# Shaping an antibody interface on a TonB C-terminal domain

The target is a TonB C-terminal domain-containing protein from Pedobacter. Its site combines loops, short helical stretches and strands, and the binder is an antibody Fv with a heavy chain (HC) and a light chain (LC). All structures and effects here are computational: a model's prediction, not an assay, decides each outcome.

Target: MKLLLTLLCTVICLTGLAQEKPQSDTTVYEFTVVQVMPKFKGGMKKFYEAVNANLQYPKGAKEAGIKGRVFLSFIVELDGRISNIKVDRKLGHGCDEAAIAAVQKTSFTEPAYYKDKPVRMLLNMPVGFGI

Starting binder: VH: QVQLQQSGPELEKPGASVKISCKASGYDYSYFAMNWVKQSHGKSLEWIGLISDFFGRTSYNQKFRGKATLTVDKSSSTAYMDLLSLTSEDSAVYFCARMDFEYMVPYYWGSGTPVTVSS VL: DIELTQSPAIMSASPGEKVTMTCSASSSVRFTHWYQQKSGTSPKRWIYDVEIPVSGVPGRFSGSGSGNSYSLTISSVEAEDDATYYCQQNYKSTRTFGSGTKVEIK

Numbering is sequential along each chain. Binder residues carry HC or LC, and all others belong to the target. Each variant is compared with its parent, the best design so far.

## The CDR3 loops

Relative to the starting design, glycine in place of LC Ser93 is predicted to strengthen the association. The serine only grazes Gln35, and the glycine only grazes Val33 and Tyr114. The binder shifts, however, and HC Glu102 gains a backbone hydrogen bond with Met37 and a salt bridge with Lys39. Glycine's small size and flexibility may allow this reseating. This variant becomes the parent.

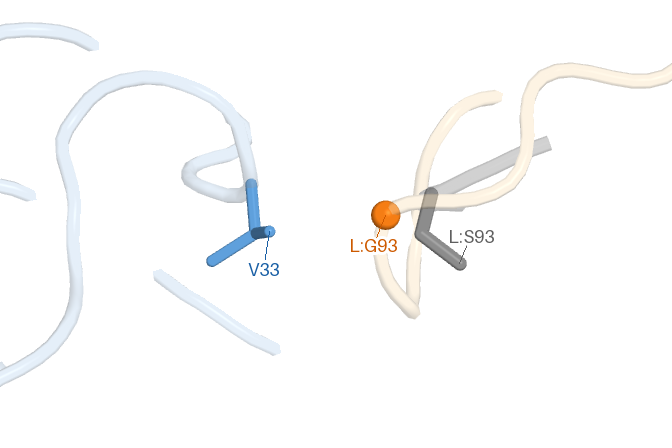
Glycine in place of LC Ser93 near Val33, with the old side chain gray, the new one orange and target residues blue. These views use one predicted model apiece and draw its polar contacts as dashes; the text counts only contacts that most of the models share.

With aspartate in place of HC Glu102, the binder is expected to end up binding worse. Glutamate holds Met37 and Lys39, whereas the variant cannot be placed reliably. Aspartate keeps the charge but is one carbon shorter, so it may lack the reach this arrangement needs.

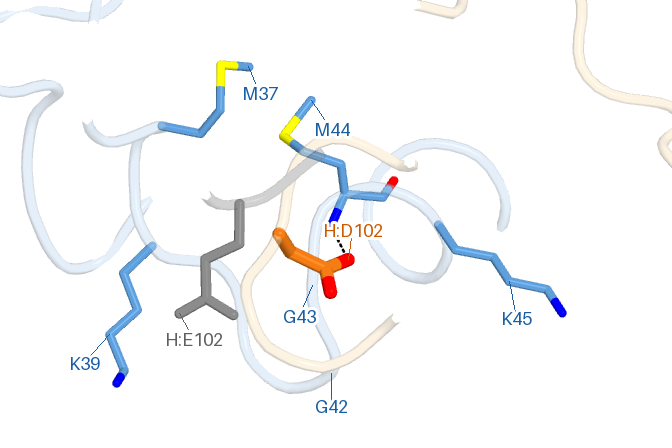
Aspartate in place of HC Glu102, with Met37, Lys39 and Met44.

The variant with glycine in place of LC Asn90 shows reduced binding in the model. Asparagine lies against Gln35 and hydrogen-bonds to its backbone, while glycine hardly reaches it. The binder moves and finds salt bridges with Arg69 and Glu110, but loses both HC Glu102 links. The amide probably helps hold the binder in register.

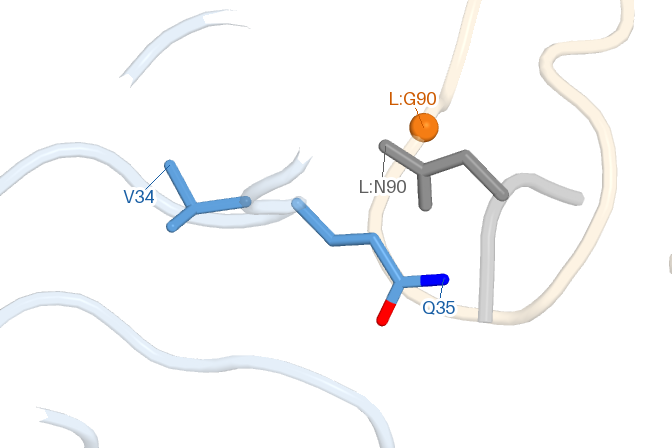
Glycine in place of LC Asn90, beside Val34 and Gln35.

## HC CDR2 and LC CDR3

The model estimates that serine in place of HC Arg57 diminishes binding. Arginine rests on Glu30, forms a salt bridge with it and hydrogen-bonds to Asn124. Serine hydrogen-bonds to Glu30 and Thr32 in a different binding orientation, but supplies neither the charge nor the length.

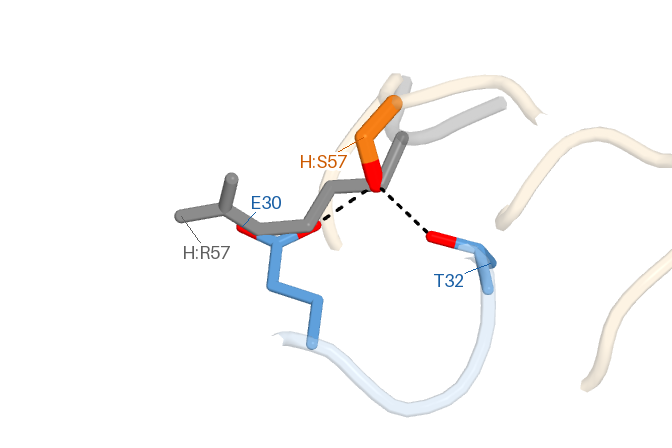
Serine in place of HC Arg57 near Glu30 and Thr32, with the parent laid onto the new pose.

Histidine in place of HC Arg57 is a predicted affinity-reducing change. It still touches and hydrogen-bonds to Glu30, yet the salt bridge and the Asn124 bond disappear, and the shifted binder loses its backbone bond with Met37. Together, the two replacements suggest that a hydrogen bond to Glu30 cannot substitute for a long, positive side chain.

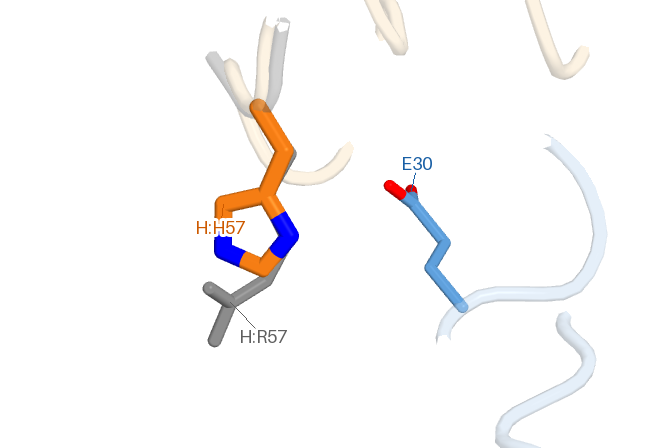
Histidine in place of HC Arg57 near Glu30, with the parent laid onto the new pose.

For valine in place of LC Tyr91, the model expects binding to fall. Tyrosine lies against Lys115 and Asp116 and shares a backbone hydrogen bond with Lys115. Valine merely brushes these and nearby residues, and the Met37 bond is lost as the binder shifts. The broad ring probably supports a fit that a short, branched side chain cannot.

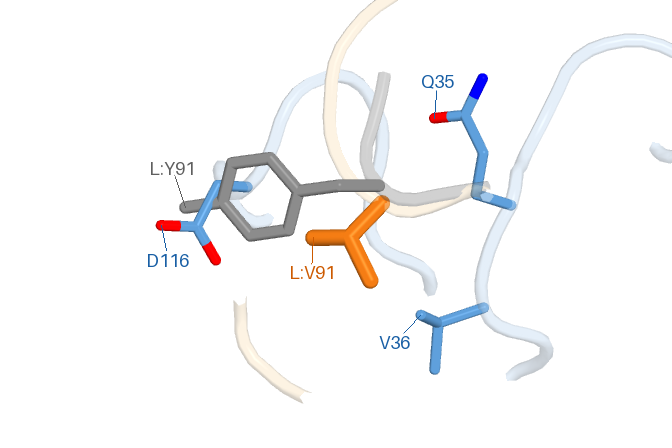
Valine in place of LC Tyr91 near Gln35, Val36 and Asp116, with the parent laid onto the new pose.

Relative to the parent, methionine in place of HC Phe54 weakens the computed association. Phenylalanine covers both Phe71 and Pro126, but methionine keeps only Phe71, and the binder shifts. A flat, rigid ring seems to span these two target rings better than a flexible chain does.

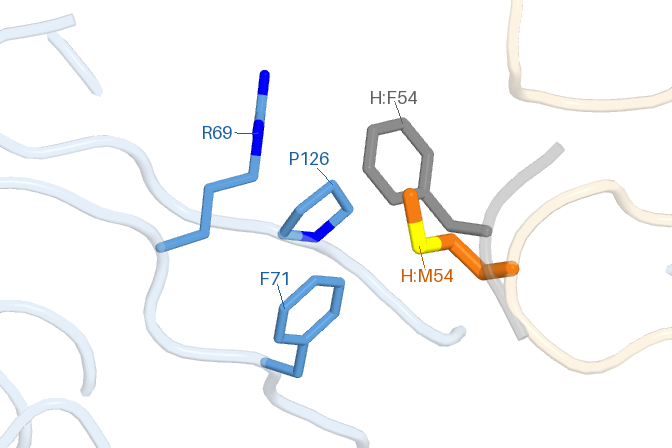
Methionine in place of HC Phe54, with Arg69, Phe71 and Pro126.

## HC CDR3 and LC CDR1

With histidine in place of HC Met104, predicted binding ends up much worse. Methionine nestles among Phe31, Val34, Gln35 and Met37, and without it the model finds no dependable arrangement. This largely hydrophobic niche probably suits a pliable, nonpolar side chain better than a rigid, polar ring.

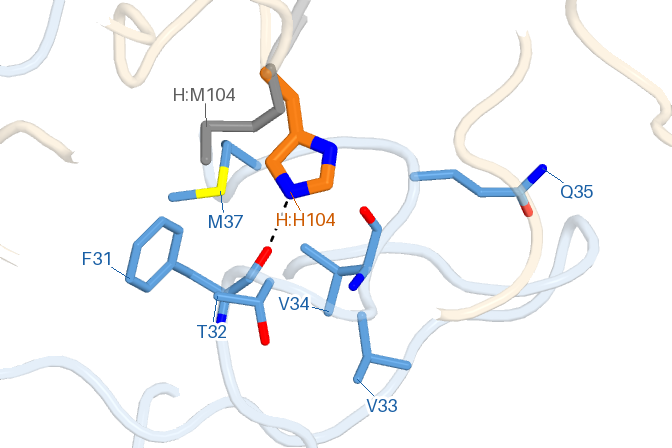
Histidine in place of HC Met104, among Phe31, Val34, Gln35 and Met37.

The variant with valine in place of HC Glu102 shows reduced predicted binding, and its position on the target is uncertain. Valine cannot form glutamate's salt bridge with Lys39, and its branching may disturb the backbone that pairs with Met37.

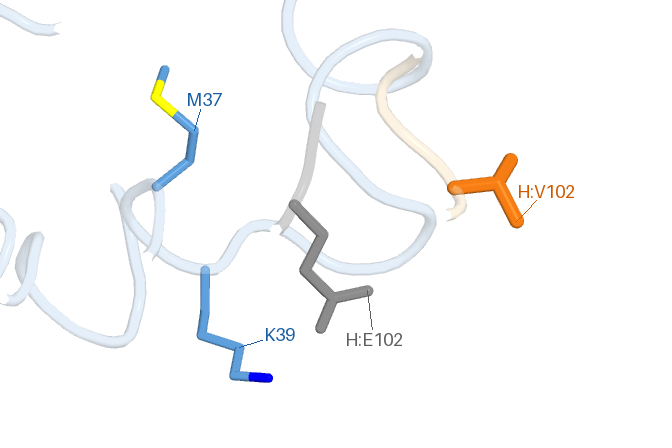
Valine in place of HC Glu102 near Met37 and Lys39, with the variant laid onto the parent's pose.

The model estimates that serine in place of LC Val29 greatly boosts binding. Valine makes no consistent target contact, whereas serine hydrogen-bonds to Gln35, plausibly because its hydroxyl gives that amide a partner. Elsewhere, HC Phe55 and HC Arg57 settle against Phe31, and LC Phe31 against Tyr113. Some contacts are given up, including the bond from LC Asn90 to the Gln35 backbone. This variant becomes the parent, retaining LC Gly93.

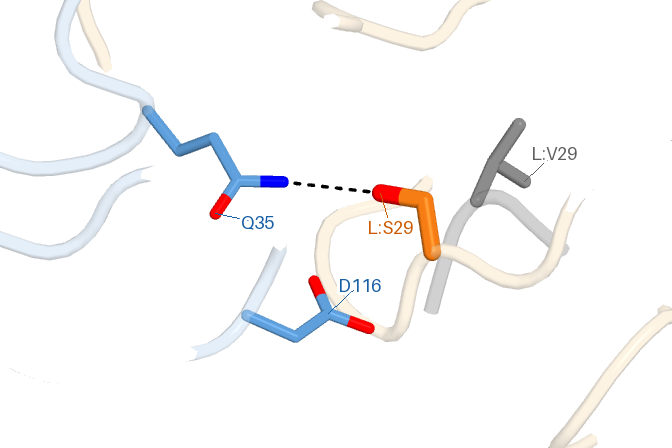
Serine in place of LC Val29, with Gln35 and Asp116.

On this parent, aspartate in place of HC Glu102 is a predicted affinity-enhancing change. Here glutamate keeps the Met37 backbone bond but has no salt bridge with Lys39. Aspartate preserves that bond, tucks against Gly43 and Met44, and hydrogen-bonds to the Met44 backbone. Neighboring HC Phe101 also gains contact with Met37 and Tyr48.

The same mutation was unfavorable before LC Ser29 arrived. A likely reading is that glutamate's length matters while it reaches Lys39, and that otherwise the shorter acid fits better. This variant becomes the parent.

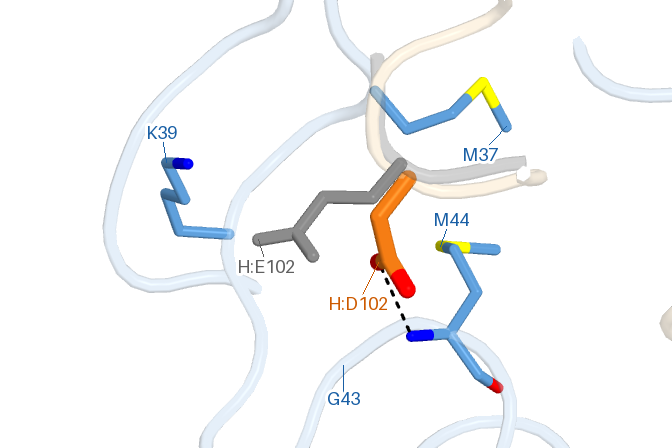
Aspartate in place of HC Glu102, with Met37, Lys39, Gly43 and Met44.

## HC CDR1 and CDR2

For phenylalanine in place of HC Ala33, the model expects binding to hold. Alanine has no persistent contact in this parent, and the new ring rests on the target's Phe31. The contacts do not explain why this brings no clear gain. The mutation is not carried forward.

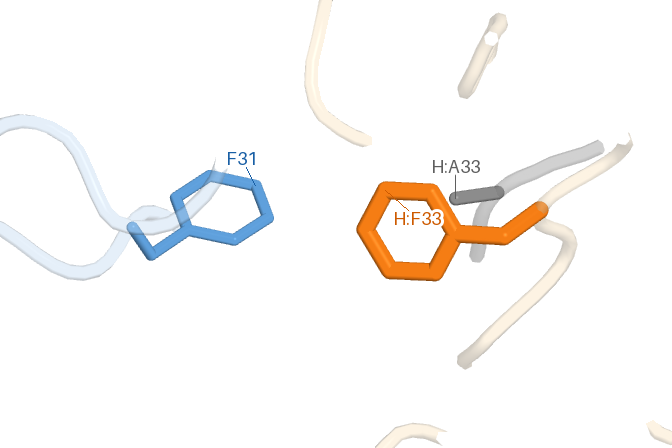
Phenylalanine in place of HC Ala33, beside the target's Phe31.

Relative to the parent, valine in place of HC Phe55 leaves the modelled association about the same. Phenylalanine lies on Asn124 and Pro126, while valine lies on Asn124 and Phe31, and HC Phe54 loses Phe71. A smaller hydrophobic side chain appears sufficient, though the parent stays as it is.

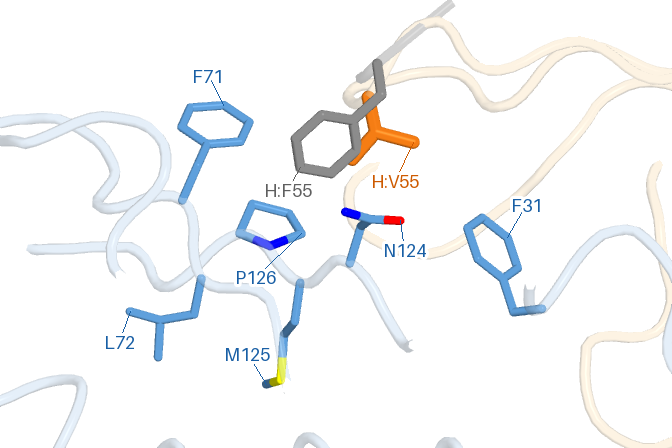
Valine in place of HC Phe55, with Phe31, Phe71, Asn124 and Pro126.

With asparagine in place of HC Phe55, the binder is predicted to end up binding worse. Asparagine gives up Pro126 and scarcely meets Asn124, and HC Arg57 loses its hydrogen bond to Asn124. Since valine is tolerated, nonpolar character probably matters more here than size.

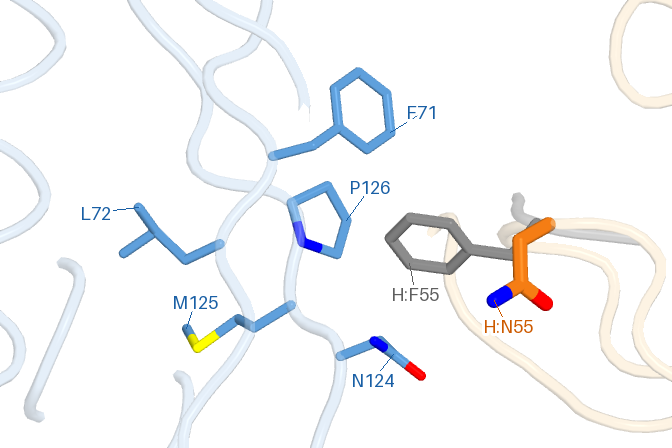
Asparagine in place of HC Phe55, with Phe71, Asn124 and Pro126.

## The whole interface

The best design carries LC Gly93, LC Ser29 and HC Asp102. It is predicted to bind far better than the starting design, with a confidently modelled interface.

Final binder: VH: QVQLQQSGPELEKPGASVKISCKASGYDYSYFAMNWVKQSHGKSLEWIGLISDFFGRTSYNQKFRGKATLTVDKSSSTAYMDLLSLTSEDSAVYFCARMDFDYMVPYYWGSGTPVTVSS VL: DIELTQSPAIMSASPGEKVTMTCSASSSSRFTHWYQQKSGTSPKRWIYDVEIPVSGVPGRFSGSGSGNSYSLTISSVEAEDDATYYCQQNYKGTRTFGSGTKVEIK

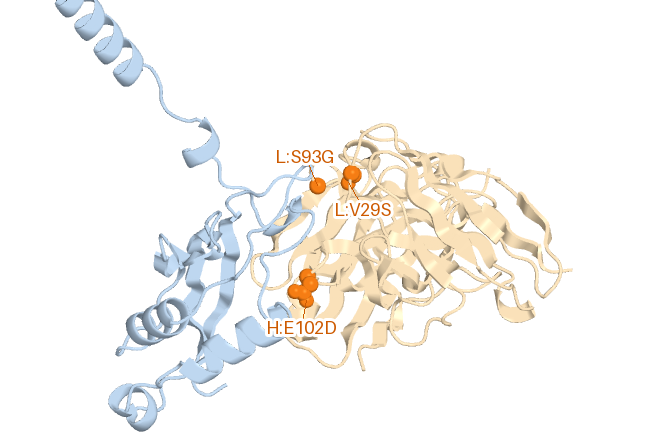
The final complex, with the target pale blue, the binder pale orange and side chains that differ from the start as orange spheres.

The predictions favor hydrophobic cover for Phe31 and Met37, supplied by HC Met104 and HC Phe101. Along the strands, they favor an aromatic ring at HC 54 over Phe71, a nonpolar side chain at HC 55, and arginine at HC 57, which reaches Asn124.

Around Gln35, the model prefers small polar partners, LC Ser29 and LC Asn90, with glycine at LC 93 and the LC Tyr91 ring against Lys115. HC 102 pairs with the Met37 backbone and does best as an acid, with aspartate preferred once LC Ser29 is present.

The predictions argue against histidine at HC 104, asparagine at HC 55, methionine at HC 54, valine at HC 102, and shortening HC Arg57, LC Asn90 or LC Tyr91.